Q: Which surface of the target, a PaaI family thioesterase from Negativicutes, does this 65-residue minibinder cover?

Target: MKEQEQTQSKPGFPPSNLPRDPETGYFLDIPARIREIYKHNCFMSDFFHINIDEIYCGGAQVSLHIEHNKHANHRNVTHGGVLTALADSVLGVTGASVGEAVVTASFAMDFISNVSMDGTVRMISNIKHHGRSTMVIVGEMYDDKNRLLATMMASMVNVDKIEGIPRSW

Starting binder: MKPFGEMTDAEQRQAVIGALRAMIADAEGWLDRVANDDSARGRLIREALRNSMRRLRRHLRALES

A: Its two helices and N-terminal loop cover a helical patch including target F43, F47 and G81, and neighbouring strands bearing V103, A105 and V159. Every structure and change in binding here is predicted, not measured.

Q: Does the binder swap H59->V reduce binding?

A: No, it increases predicted binding, and this mutant becomes the running best. In helix 2, H59 rests against target G80 and hydrogen-bonds to T84; valine only grazes that patch. Binder G5 gains a backbone hydrogen bond with target H65, while binder L20 and A22 meet target T84 and C42. The smaller side chain may let the whole binder settle better.

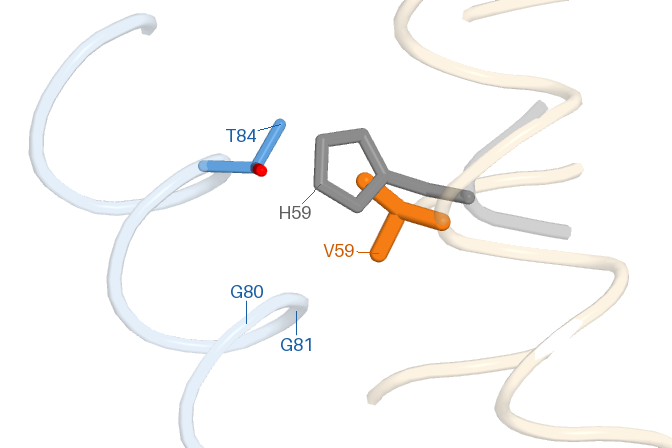
H59->V beside target G80, G81 and T84, with the old side chain gray, the new orange and target residues blue. These views use one predicted model apiece and draw its polar contacts as dashes; the text counts only contacts that most of the models share.

Q: Verdict on R13->L?

A: Strongly detrimental, by prediction. R13, in helix 1, only brushes target T78, yet the mutant has no reliable docked position. That light contact doesn't explain the loss.

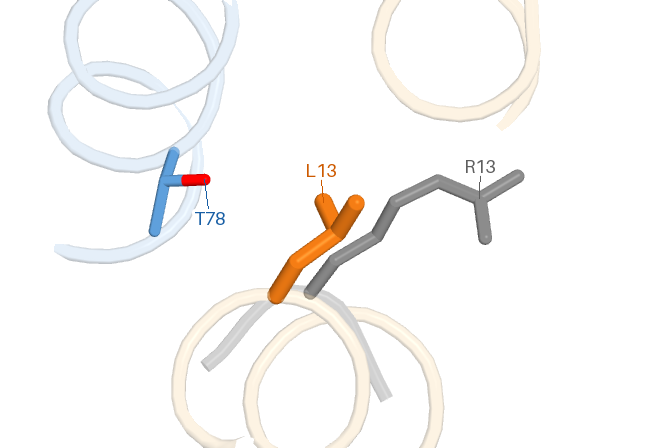
R13->L near target T78.

Q: Would A19->W bind any differently from the running best?

A: Yes, far more weakly, as modelled. A19, in helix 1, nestles against target F43, F47 and F48. With tryptophan, no convincing complex emerges, probably because those rings leave no room for it.

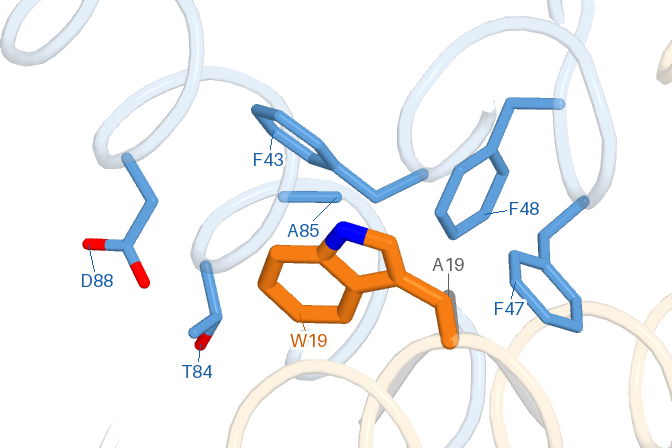
A19->W with target F43, F47, F48 and nearby residues.

Q: Is Q12->M with R55->K a gain or a loss?

A: Seemingly a large loss in predicted binding. Q12 in helix 1 skims target I66 and H68, while R55 in helix 2 lies against target T104 and F107. The mutant cannot be placed with confidence, and neither swap can be blamed alone.

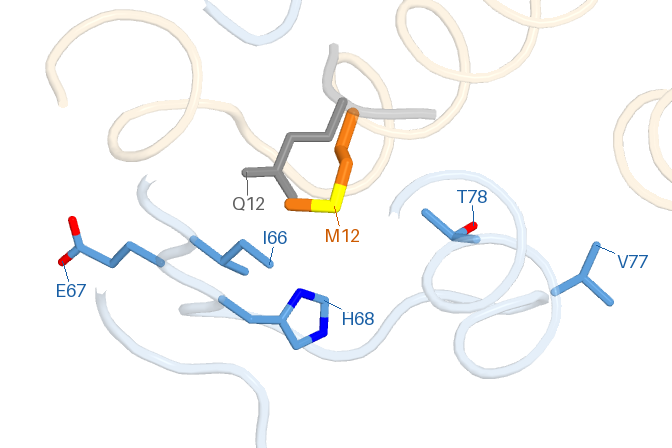
Q12->M near target I66, H68 and T78.

Q: Does D26->Y with A27->D reduce binding?

A: No, predicted binding increases, and both swaps join the running best. Neither original helix 1 residue touches the target steadily. Y26 now reaches target P11, while D27 still has no lasting partner. The ring's new contact may help, but the swaps' effects aren't separated.

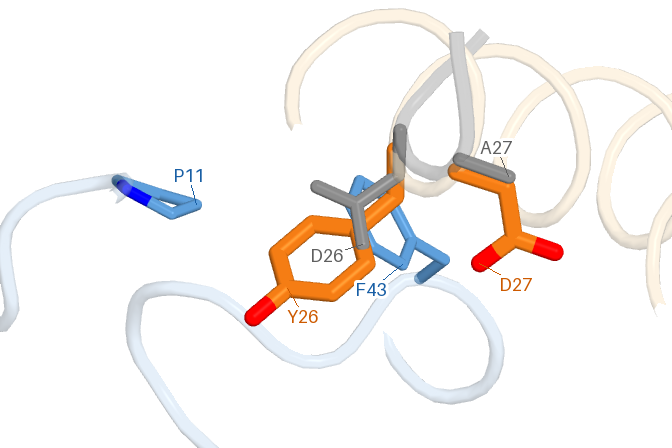
D26->Y and A27->D with target P11 and F43.

Q: Verdict on V16->I with L44->W?

A: Heavily detrimental in the prediction. In helix 1, I16 keeps valine's contacts with target F48 and G81 and adds T78 and V82. In helix 2, W44 keeps target V157 and adds T134. However, binder R41 and N51 lose hydrogen bonds to the target backbone, and binder A48 leaves target V157. Extra bulk at either site may push helix 2 off the strands.

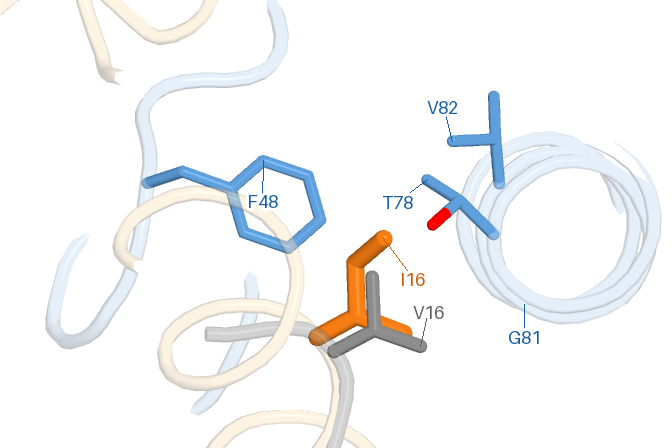
V16->I among target F48, T78, G81 and V82.

Q: Would G5->I bind any differently?

A: No, essentially no differently, as computed, so glycine stays. This loop residue trades backbone hydrogen bonds with target H65 and H68 for packing against H65 and I66, and binder M1 loses target D46. The changes may roughly cancel.

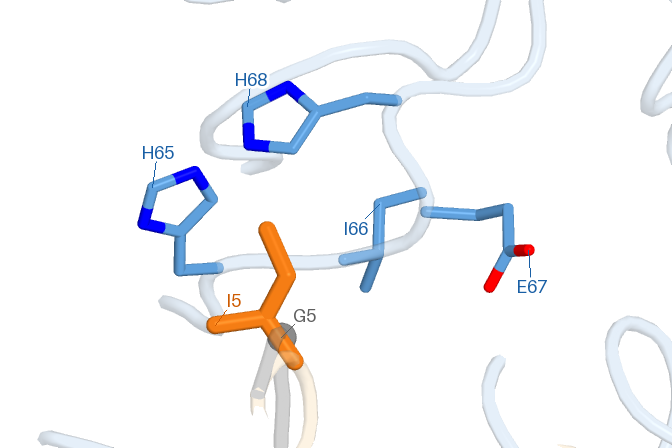
G5->I alongside target H65, I66, E67 and H68.

Q: Is F4->V with M7->H a gain or a loss?

A: Apparently a large predicted loss. In the binder's loop, F4 fits against target F48, L64 and V82, whereas valine merely brushes target H49 and H65. Histidine gives up M7's light touch on target F47 and F48. Binder M1 loses those rings too, and binder G5 its bond to target H65. Together the swaps seem to loosen the loop.

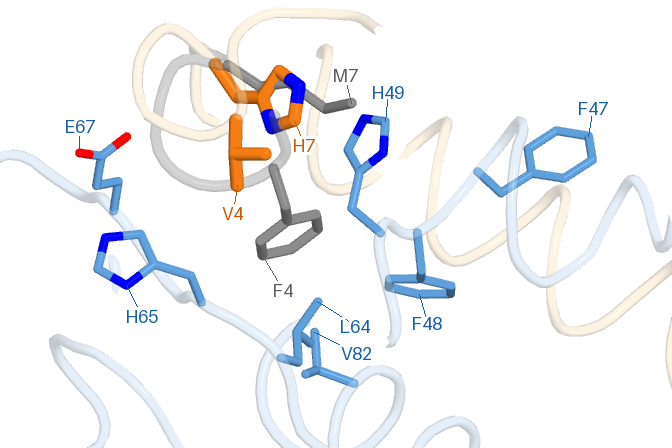
F4->V and M7->H near target F47, F48, L64 and V82.

Q: Does M7->E with N51->M reduce binding?

A: Yes, predicted binding falls sharply. Glutamate loses M7's slight contact with target F47 and F48. In helix 2, methionine only grazes target A105 and cannot replace N51's hydrogen bond to that backbone. Binder M1 and F4 also lose some packing. Either swap could be responsible.

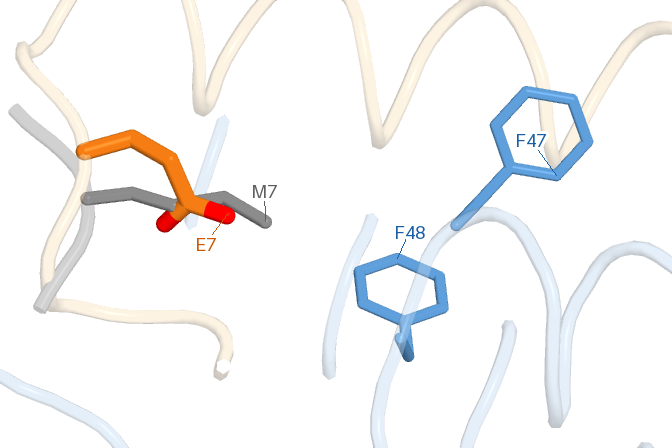
M7->E beside target F47 and F48.

Q: Verdict on V16->I with W30->E?

A: Very detrimental, as modelled. I16 adds target T78 to valine's contacts. W30, also in helix 1, lies against target K10, V159 and D160, while glutamate finds no steady partner. Losing the ring plausibly hurts, but both mutants containing I16 fare badly, so it remains suspect.

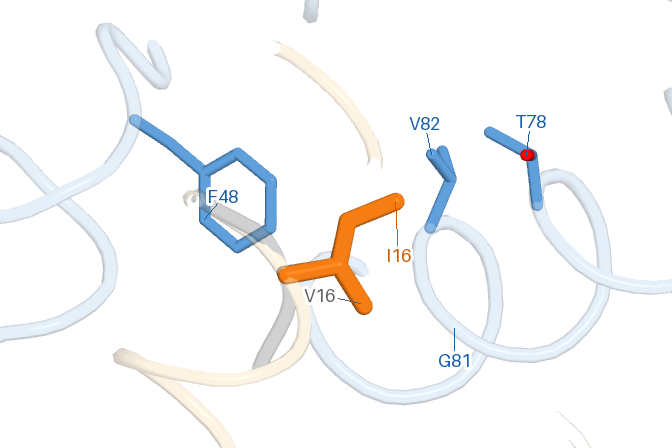
V16->I with target F48, T78, G81 and V82.

Q: Would G5->T with M23->W bind any differently?

A: Yes, it is expected to bind far more weakly. G5 bonds to the backbone of target H65 and H68, and M23 in helix 1 sits against target F43 and D88. The mutant has no dependable bound arrangement. Tryptophan may overfill its site, though threonine could contribute.

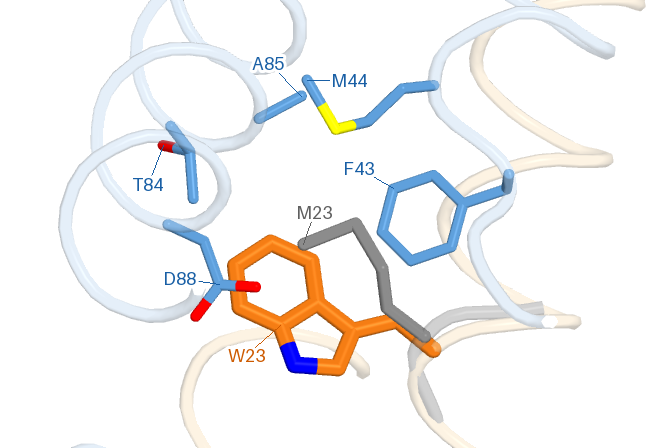
M23->W amid target F43, M44, T84, A85 and D88.

Q: Is L56->N a gain or a loss?

A: Seemingly a large loss, by prediction. L56 in helix 2 lightly touches target T84 and D88; asparagine grazes only T84. Neighbouring binder R55 loses its salt bridge with target D88 and bonds to the backbone of target T104 and A105, perhaps a poor exchange.

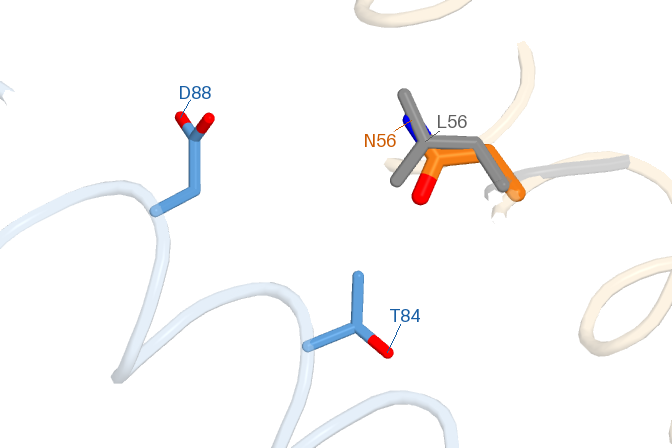
L56->N near target T84 and D88.

Q: Does A15->L reduce binding?

A: Yes, it greatly reduces predicted binding. Either side chain meets target F47 from helix 1, but with leucine, binder M1 loses target D46 and F48. The added bulk may displace the binder's own N-terminus.

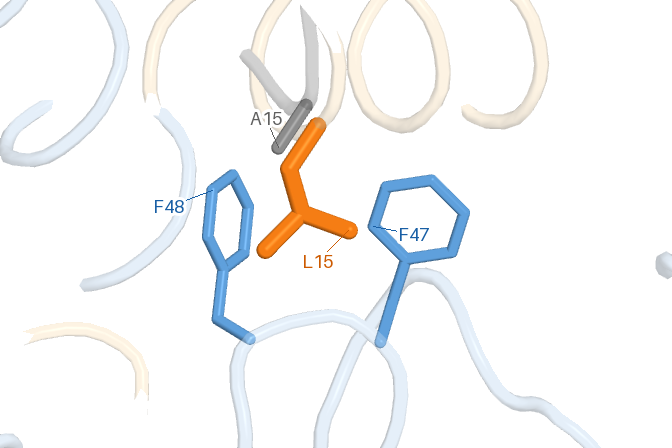
A15->L beside target F47.

Q: Verdict on G18->A?

A: Detrimental, as computed. Alanine turns a glancing contact between helix 1 and target F47 into packing, but binder M1 loses target F48, and binder N51 loses its bond to target A105. Even a methyl group here may shift how the binder sits.

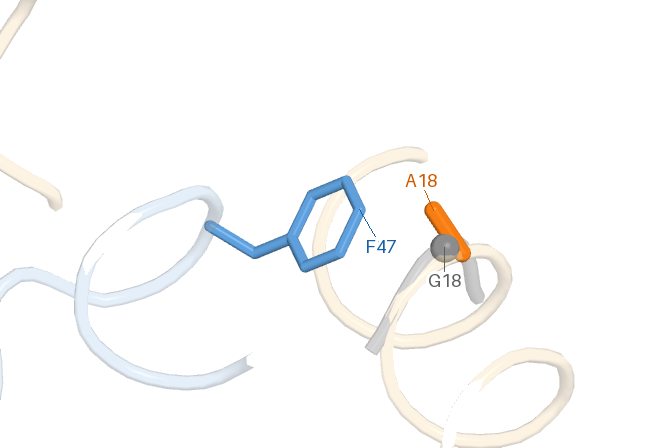
G18->A beside target F47.

Q: Would L49->A bind any differently?

A: Yes, more strongly in the prediction, and the swap joins the running best. L49 in helix 2 presses on target V103, which alanine scarcely reaches. Binder W30 now meets V103 instead, and binder Y26 hydrogen-bonds to the backbone of target V102. Trimming leucine seems to make room for the aromatic side chains.

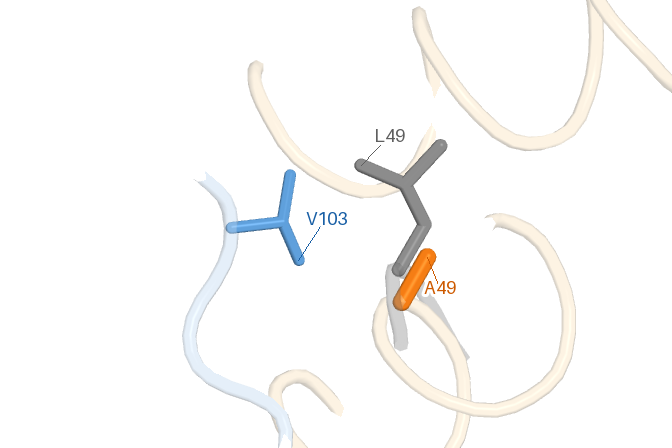
L49->A next to target V103.

Q: Is I45->Y with A49->L a gain or a loss?

A: Apparently a large predicted loss. In helix 2, I45 contacts target V159; tyrosine adds V157 and N158, hydrogen-bonding to the latter's backbone. Binder R33 gains a salt bridge with target D160. But L49 reclaims target V103 from binder W30, and binder Y26 and R41 lose their bonds to the target backbone. Restoring leucine probably costs something; tyrosine's share is unclear.

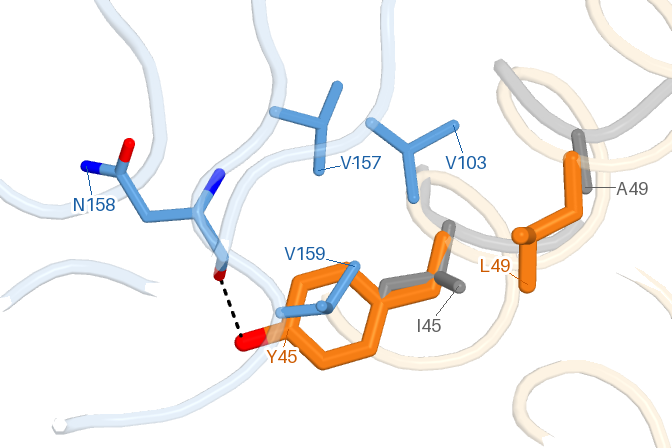
I45->Y and A49->L with target V103, V157, N158 and V159.

Q: Which design ranks highest overall?

A: The one carrying H59->V, D26->Y, A27->D and L49->A. Its predicted binding is far better than the start's, with a confidently modelled interface.

Its sequence: MKPFGEMTDAEQRQAVIGALRAMIAYDEGWLDRVANDDSARGRLIREAARNSMRRLRRVLRALES

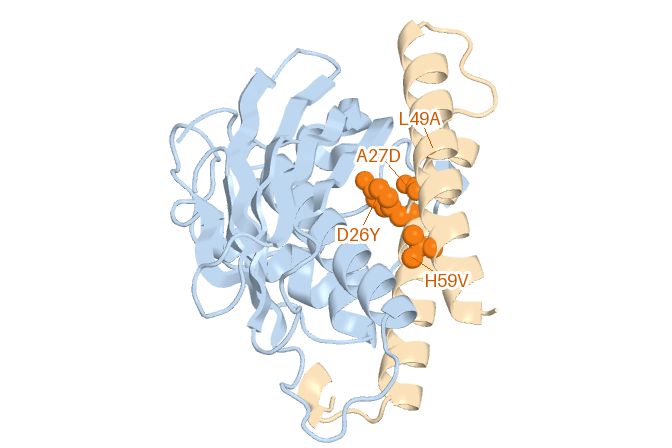
The final complex, with the target pale blue, the binder pale orange and side chains differing from the start as orange spheres.

Q: What does this target want from a binder?

A: The predictions favor hydrophobic binder residues M1, F4, V16 and M23 around target F43, F47 and F48, with small ones at binder positions 15, 18 and 19. Along the target's strands, they favor the binder's aromatic Y26 and W30 and aliphatic L44 and I45, with alanine at 49. Valine is preferred to histidine at binder position 59. Binder R41 and N51 supply hydrogen bonds to the backbone of target V159 and A105, and binder R55 pairs with target D88.

They disfavor added bulk facing target F47, and warn against assuming that lightly contacting binder residues such as R13 and L56 are free to change. A new local contact often fails to pay when others are lost across the interface.